# Editing a minibinder against a fungal NatE

The site poses a problem of mixed chemistry. Small nonpolar side chains, which favor burial, lie among lysines, amides and exposed backbone, which need polar partners if they give up water. A binder has to accommodate both kinds of group across helix, strand and loop.

The target is the N-terminal methionine N(alpha)-acetyltransferase NatE from Mucoromycota: MSPTKVASQRVALGDITPNNIGQLRKLHNVLFPVKYDDKCYNNILEAGELAKLVYYNDVCVGAVCSQKNGEKIEVLTLGVLKPYRGLGLGQTLLNHILDQAKERGSTSIDAYVQTSDDSAVAFYKHHGFELISTEKDYFKQLDQKDAYVFSKSTASSQ

The starting design is a 63-residue minibinder: DEEEELDALFVEFIDLAEEFKDDPDDDIRAMIRRLLRLFLYGDDIEIIRAAIAILRRRIERRR

In silico complex, binder last:
Amino acid sequence: MSPTKVASQRVALGDITPNNIGQLRKLHNVLFPVKYDDKCYNNILEAGELAKLVYYNDVCVGAVCSQKNGEKIEVLTLGVLKPYRGLGLGQTLLNHILDQAKERGSTSIDAYVQTSDDSAVAFYKHHGFELISTEKDYFKQLDQKDAYVFSKSTASSQ
Amino acid sequence: DEEEELDALFVEFIDLAEEFKDDPDDDIRAMIRRLLRLFLYGDDIEIIRAAIAILRRRIERRR
């Protein structure tokens, strides 16, 4: 019996640190039309488990950045490089935030989605999020400034 | 502006990777993975340009 190298296809989450924040900046530049400023990245460095990178075979291919706001967790960015979509990596990132919501006792996860981003809309609907509102002028840098707010309750029935 | 050119090269690379990351040619797959590392670790733009050109020529010769 020869062990195959099938397990060499590895998915792992990683911490965002001052040493690797440049990878996140690069991902944001190519995934989203919004430009995030240094204050945003300083907040991400303080987010702990609410912001993570995802690696596929040891190469960083995606990230989630979220923050706590009262009883809610807000997903500010979640994305995977286009060639690496459809491999469950977005779900891996989202499941991590769901676990964090449960550990922290948060009542919901809310995601802010560009109204033109059909792929993100489909992703959140598939994962049981509901469109609860449209936030006017959320993305101030864009021509289409409004954001869909998708929400999933994390208030356990128990 | 070098940052703007790097971003444009990355978009170009993403299009190539979407089509070829699962290509049956082991060399093309390896080239895709190497390019991704070059972009994300902030390597020399001259090296990135050359690597994309080599990948494109390999793909074109096959067609």
């Amino acid at each position: 019996m020869s062990p195959t190298k099938v397990a060499s296809q590895r998915v792992a989450l990683g911490d965002i640190t001052p040493n690797n924040i440049g990878q996140l900046r690069k991902l944001h530049n190519v995934l989203f039309p919004v430009k995030y400023d240094d204050k945003c990245y300083n907040n991400i460095l303080e987010a702990g488990e609410l912001a993570k990178l995802v690696y596929y075979n040891d190469v960083c291919v995606g990230a989630v950045c979220s923050q706590k706001n009262g009883e809610k967790i807000e997903v500010l960015t979640l994305g995977v490089l286009k060639p690496y979509r459809g491999l469950g990596l977005g779900q891996t990132l989202l499941n991590h935030i769901l676990d964090q919501a449960k550990e922290r006792g948060s009542t919901s996860i809310d995601a802010y989605v560009q109204t033109s981003d059909d792929s993100a809309v489909a992703f959140y609907k598939h994962h049981g999020f509901e469109l609860i509102s449209t936030e006017k002028d959320y993305f101030k840098q864009l021509d289409q400034k409004d954001a869909y707010v998708f929400s999933k309750s994390t208030a356990s029935s128990q | 502006d070098e940052e703007e050119e790097l971003d444009a090269l990355f978009v170009e690379f993403i299009d190539l990777a979407e089509e070829f990351k699962d290509d049956p040619d082991d060399d093309i797959r390896a080239m895709i993975r190497r390019l991704l590392r070059l972009f994300l670790y902030g390597d020399d733009i001259e090296i990135i340009r050359a690597a994309i050109a080599i990948l494109r020529r390999r793909i074109e010769r096959r067609r």

All structures and binding effects here are inferred by computation, and none is observed experimentally.

At the start, the binder's first helix lays Phe10, Ile14, Ala17 and Glu18 along target Val30 and the loop from Leu81 to Pro83, with binder Lys21 reaching on to target Tyr84. The second helix sets Leu36, Arg37, Leu40 and Tyr41 against a surface that includes target Val59, Cys60, Lys26 and Gln23. Edits always refer to the binder, and each mutant is made from and compared with the parent, the best design so far.

## Mutant 1: V11E

With V11E, the binder is predicted to grip the target better. Neither valine nor glutamate makes a steady target contact from this first-helix position, so the contacts do not explain the gain. Glutamate's greater tendency to form a helix may contribute. This mutant becomes the parent.

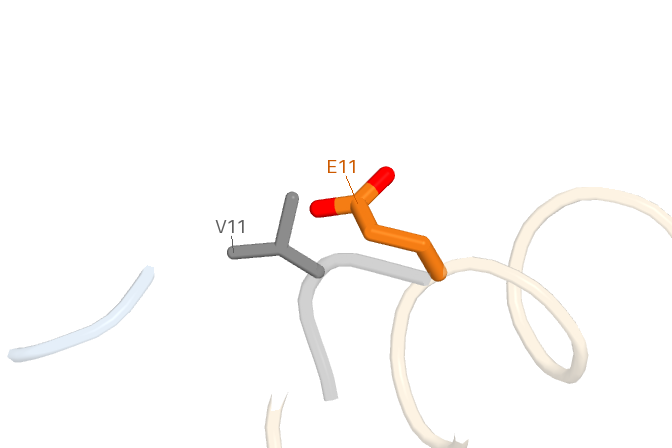
V11E, with no target residue near enough to draw; close-ups show the old side chain in gray, the new in orange and target residues in blue. These views use one predicted model apiece and draw its polar contacts as dashes; some don't hold up in repeat predictions, and the text doesn't count them.

## Mutant 2: P24L

Entry P24L — predicted effect: strongly unfavorable for binding. This loop position has no steady target contact before or after. Elsewhere, binder Lys21 loses target Tyr84 and its hydrogen bond to the Pro83 backbone, and binder Arg37 leaves target Val59, although Ile14 and Phe39 gain contacts. Proline's rigidity may hold the loop in shape. The parent is unchanged.

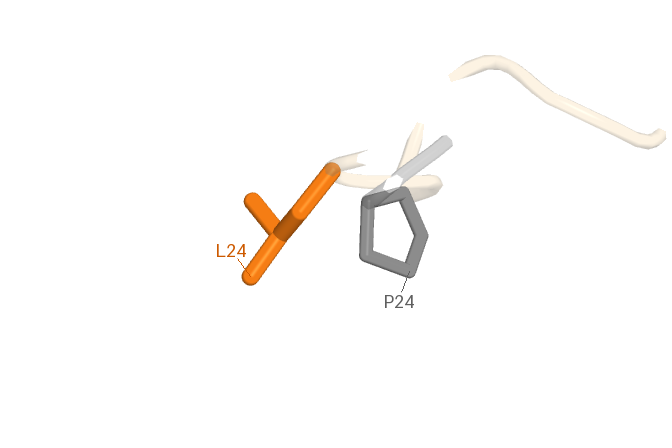
P24L, with the old binder laid onto the new pose and no target residue in range.

## Mutant 3: D7T, A17M, E18D, L36H

The binder is changed by D7T, A17M, E18D and L36H, and the predicted result is enhanced binding. In the first helix, Thr7 meets target Asn29, which Asp7 did not, and Met17 offers target Pro83 a larger nonpolar side chain. Asp18 keeps the salt bridge to target Lys82. In the second helix, His36 gives up leucine's contact with target Leu81, retains Val59 and Tyr84, and hydrogen-bonds to the Cys60 backbone.

Binder Glu3, Phe10 and Glu11 also pick up target Asn29, Lys26 and Val30, respectively, while binder Arg33 and Arg37 come off target Val59. No single edit can take the credit, and all four pass into the new parent.

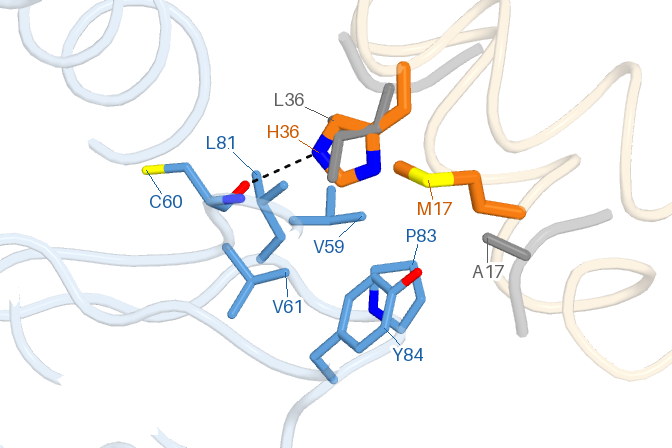
L36H and A17M beside target Val59, Cys60, Val61, Leu81, Pro83 and Tyr84.

## Mutant 4: R37F

Once R37F is introduced, the modelled binding is about as tight as before. Arg37, in the second helix, only grazes target Asp58 and Val59, whereas phenylalanine rests against Val59. The added nonpolar contact brings no clear benefit, and Arg37 stays.

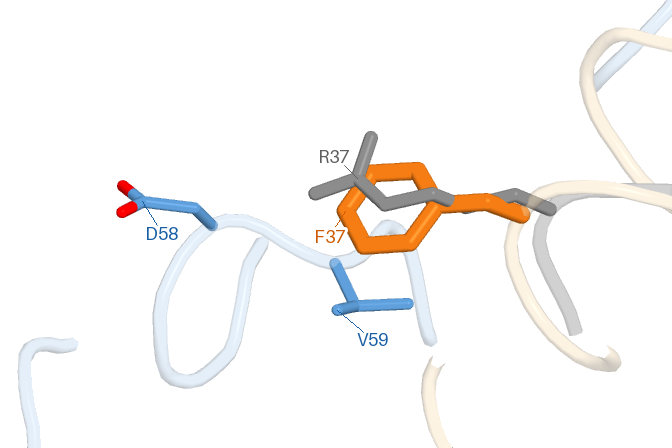
R37F near target Asp58 and Val59.

## Mutant 5: K21R

With K21R, the computed grip on the target is worse. Lys21 lies against target Pro83 and Tyr84. Arginine keeps Tyr84 but trades the packing on Pro83 for a hydrogen bond to its backbone. The charge is the same, so the fit of the side chain probably matters here. Lys21 stays.

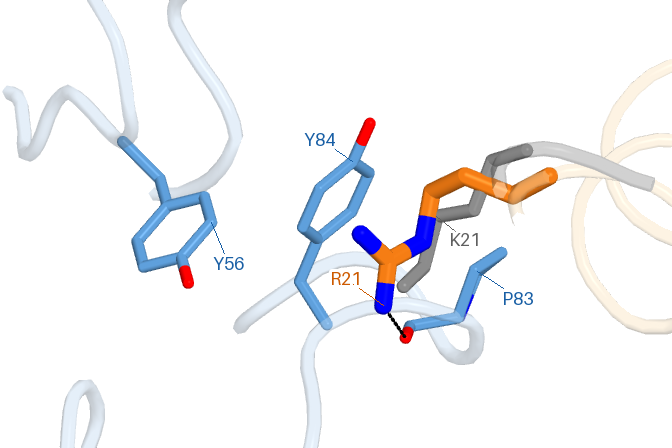
K21R with target Tyr56, Pro83 and Tyr84.

## Mutant 6: E11Y, D18E, R33G

Entry E11Y, D18E, R33G — predicted effect: unfavorable for binding. Tyr11 keeps the contact with target Val30 and adds a hydrogen bond to the Asn29 backbone, and Glu18 preserves the salt bridge to target Lys82. Gly33 loses arginine's hydrogen bond to the backbone of target Asn57, while binder Ile14 slips off target Leu81. Glycine could also loosen the second helix, but its share is not isolated. No edit is kept.

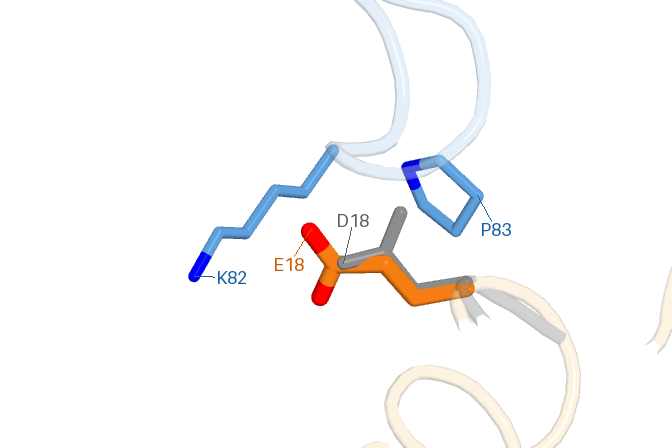
D18E beside target Lys82 and Pro83.

## Mutant 7: E11Y, D18Y, K21E, L40I

The binder is changed by E11Y, D18Y, K21E and L40I, and severe impairment of binding is predicted. The mutant has no reliable placement, so its contacts cannot be read. The edits remove the acid that pairs with target Lys82, reverse the charge beside target Pro83 and Tyr84, and alter the residues facing target Val30 and Cys60. Any of these could contribute, and the parent stands.

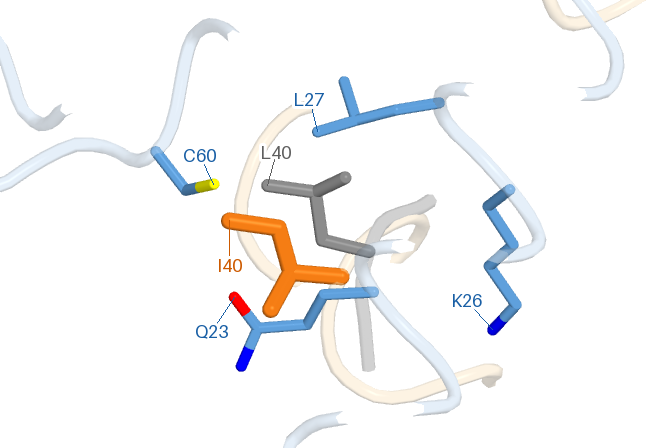
L40I, laid onto the parent's pose, with target Gln23, Lys26, Leu27 and Cys60.

## Mutant 8: F10Y, D18A, K21A

Once F10Y, D18A and K21A are introduced, the binder is expected to bind far more weakly. Its position on the target is uncertain. Tyrosine adds a hydroxyl to the ring that meets target Lys26 and Val30, while the alanines remove side chains that engage target Lys82, Pro83 and Tyr84. These effects cannot be separated, and the mutant is dropped.

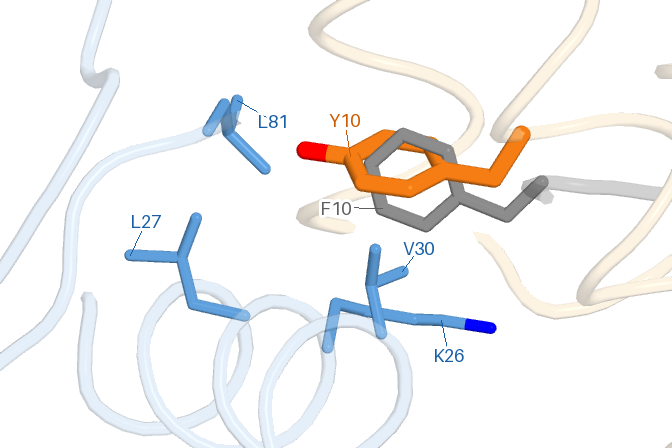
F10Y with target Lys26, Leu27, Val30 and Leu81.

## Mutant 9: E3Y

With E3Y, the predicted grip weakens. Glu3, early in the first helix, hydrogen-bonds to target Asn29. Tyrosine does so too and also packs against it, so the contacts do not account for the loss. An acid may suit the positive end of the helix dipole better. Glu3 stays.

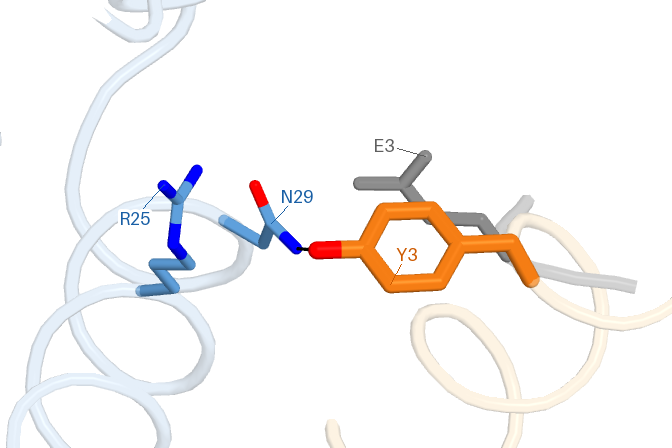
E3Y near target Arg25 and Asn29.

## Mutant 10: D26A, Y41N, G42S

Entry D26A, Y41N, G42S — predicted effect: favorable for binding. Binder position 26 has no steady target contact either way. At the end of the second helix, Asn41 replaces tyrosine's packing on target Gln23 with a hydrogen bond, a natural pairing between amides. In the following loop, Ser42 hydrogen-bonds through its backbone to target Lys26, which Gly42 only brushed.

Binder Leu40 loses its own backbone bond to that lysine and settles against target Gln23, and binder Ile14 leaves target Leu81. Better polar pairing may explain the gain, though no edit is tested alone. All three enter the new parent.

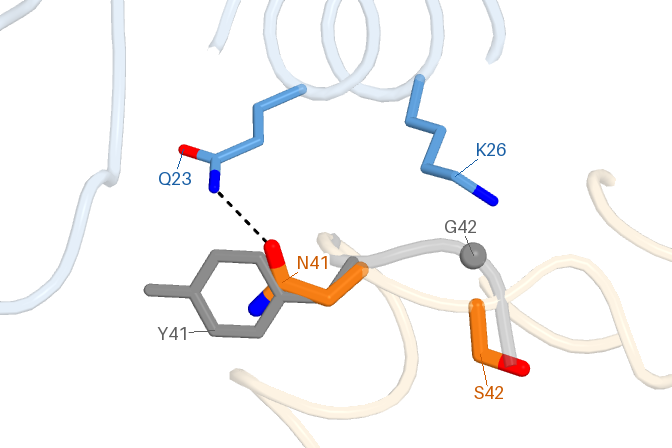
Y41N and G42S with target Gln23 and Lys26.

## Mutant 11: F39A

The binder is changed by F39A, and the computed consequence is a large impairment of binding. Phe39 hydrogen-bonds to target Lys26 through its backbone. Alanine has the same backbone yet hardly reaches the lysine. Binder Arg33 also loses its bond to target Asn57, and binder Ile14 shifts from target Val30 to Leu81. The ring probably supports the binder's fold and thereby positions other residues. Phe39 stays.

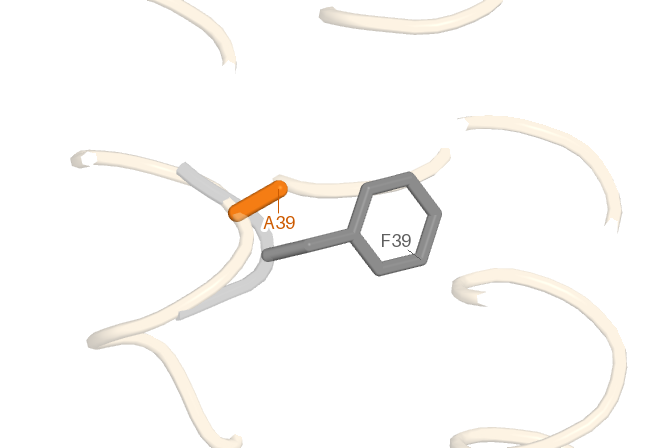
F39A, with no target residue close enough to draw.

## Mutant 12: E3D, L6Y, D18K, L40M

Once E3D, L6Y, D18K and L40M are introduced, the binder becomes a much weaker one in the prediction. Tyr6 gains contact with target Lys26, and Met40 adds target Cys60 and a backbone bond to Lys26. However, the shorter Asp3 loses target Asn29, as does binder Thr7, and Lys18 puts a positive charge beside target Lys82 in place of a salt bridge. Repulsion is a plausible cause, though not isolated. The parent stands.

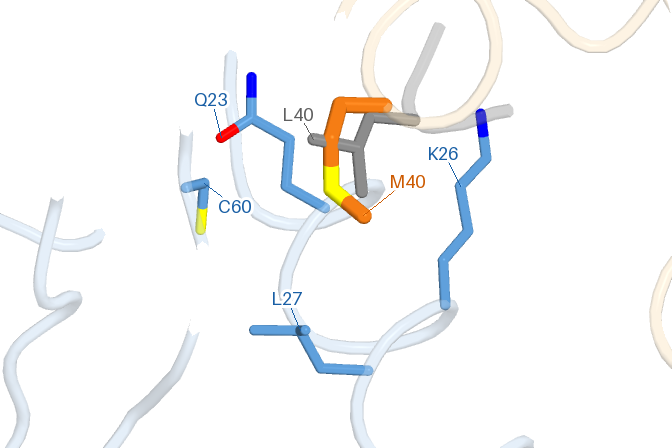
L40M among target Gln23, Lys26, Leu27 and Cys60.

## Mutant 13: M17I

With M17I, the modelled grip is about the same. Isoleucine keeps methionine's contact with target Pro83 and adds Tyr84, which binder His36 now also touches. Binder Asp18 loses its salt bridge to target Lys82. The gains and the loss may offset each other, and Met17 stays.

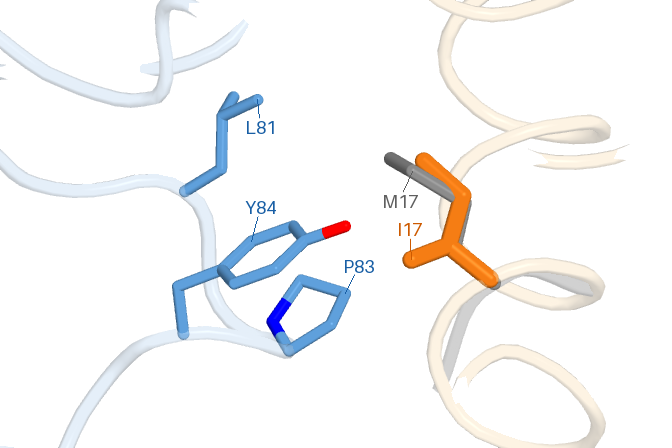
M17I against target Leu81, Pro83 and Tyr84.

## Mutant 14: F10M

Entry F10M — predicted effect: strongly unfavorable for binding. Phe10 lies against target Lys26 and Val30. Methionine keeps Val30 but exchanges Lys26 for Leu81. Both side chains are nonpolar, which suggests that the broad, rigid ring fills this surface in a way a flexible chain cannot. Phe10 stays.

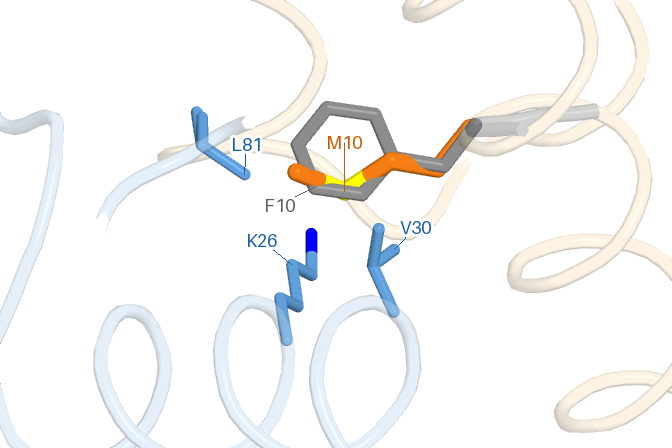
F10M with target Lys26, Val30 and Leu81.

## Mutant 15: E11A

The binder is changed by E11A, with no net effect expected on binding. Both residues merely skim target Val30, so the charge appears dispensable. Alanine, like glutamate, favors a helix, which fits the possible explanation for V11E. Glu11 stays.

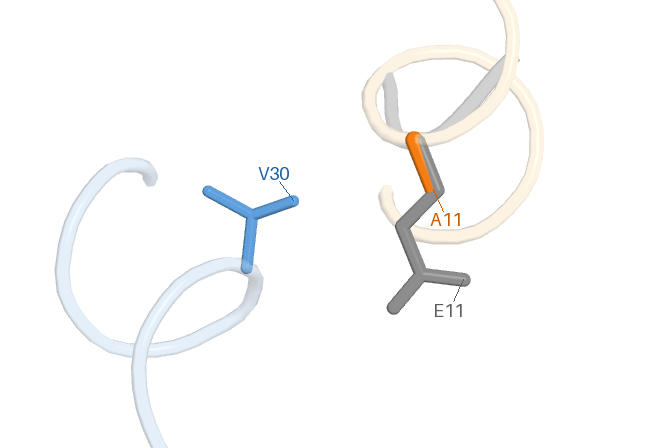
E11A near target Val30.

## Mutant 16: F10M, K21R, F39A

Once F10M, K21R and F39A are introduced, the binder is predicted to be far weaker. Met10 and Ala39 scarcely reach target Val30 and Lys26, respectively. Arg21 spreads across target Tyr56, Asn57, Pro83, Tyr84 and Leu87, while binder Glu3 leaves target Asn29 for a salt bridge with target Lys35. Binder Thr7 and Met17 lose their former partners. Each edit is unfavorable alone, and the rearranged contacts do not rescue the combination. None is kept.

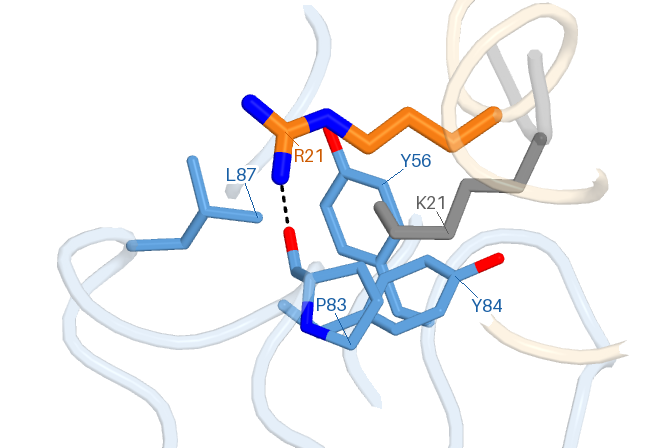
K21R, with the old binder laid onto the new pose, beside target Tyr56, Pro83, Tyr84 and Leu87.

## Mutant 17: E3N, K21R, H36R, R37K

With E3N, K21R, H36R and R37K, the computed grip is far worse. No dependable pose emerges. In the parent, Glu3 bonds to target Asn29, and His36 and Arg37 bond to the backbones of target Cys60 and Asp58. Arginine may fit poorly in histidine's place, but K21R is already unfavorable alone, so the cause is unresolved. The parent stands.

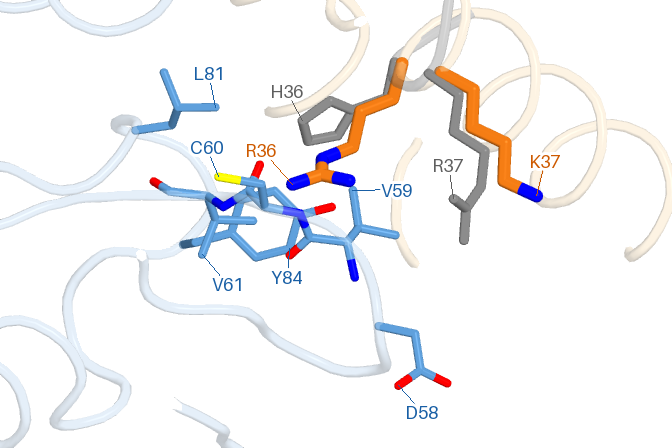
H36R and R37K, laid onto the parent's pose, with target Asp58, Val59, Cys60, Val61, Leu81 and Tyr84.

## Mutant 18: D18E

Entry D18E — predicted effect: neutral for binding. Both acids form the salt bridge to target Lys82 and touch Pro83, and the longer glutamate also packs against the lysine. Either length seems to serve, which points toward the other edits as the source of mutant 6's loss. Asp18 stays.

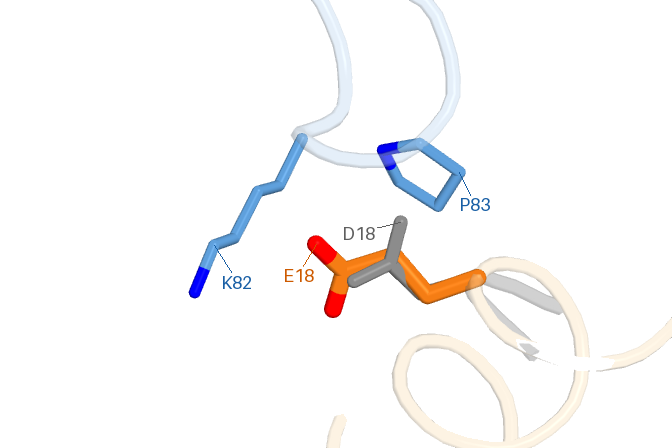
D18E with target Lys82 and Pro83.

## The resulting design

The best design is mutant 10, which carries D7T, V11E, A17M, E18D, D26A, L36H, Y41N and G42S. It is predicted to bind far better than the start, with a confidently modelled interface.

Its sequence is: DEEEELTALFEEFIDLMDEFKDDPDADIRAMIRRLHRLFLNSDDIEIIRAAIAILRRRIERRR

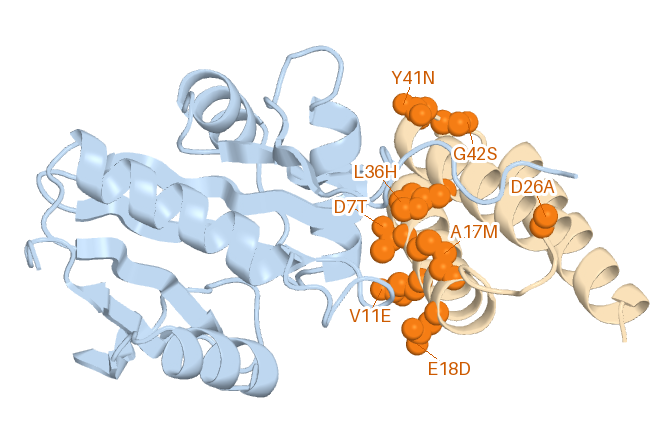
The whole final complex, with the target in pale blue, the binder in pale orange and side chains that differ from the start as orange spheres.

## What the target wants

Along the binder's first helix, the predictions favor nonpolar cover for target Val30 and Pro83: phenylalanine at position 10, the untested Ile14, and methionine or isoleucine at 17. At the edges, they favor Glu3 toward target Asn29, either acid at 18 toward target Lys82, and lysine at 21 over target Pro83 and Tyr84. Position 11 accepts glutamate or alanine.

Along the second helix, the favored design pairs polar groups with exposed target backbone, setting Arg33 at Asn57, His36 at Cys60 and Arg37 at Asp58, though position 37 also tolerates phenylalanine. Binder Leu40 and Asn41 meet target Gln23. Target Lys26 is held by the backbones of binder Phe39 and Ser42 and by a salt bridge from binder Asp43. Support for binder Thr7, His36, Asn41 and Ser42 comes only from grouped edits.

The predictions disfavor replacing binder Phe10 with methionine, Lys21 with arginine or Glu3 with tyrosine and, less certainly, placing a positive charge opposite target Lys82. They also favor keeping binder Pro24 and Phe39, whose side chains appear to shape the binder so that its other residues can reach the target.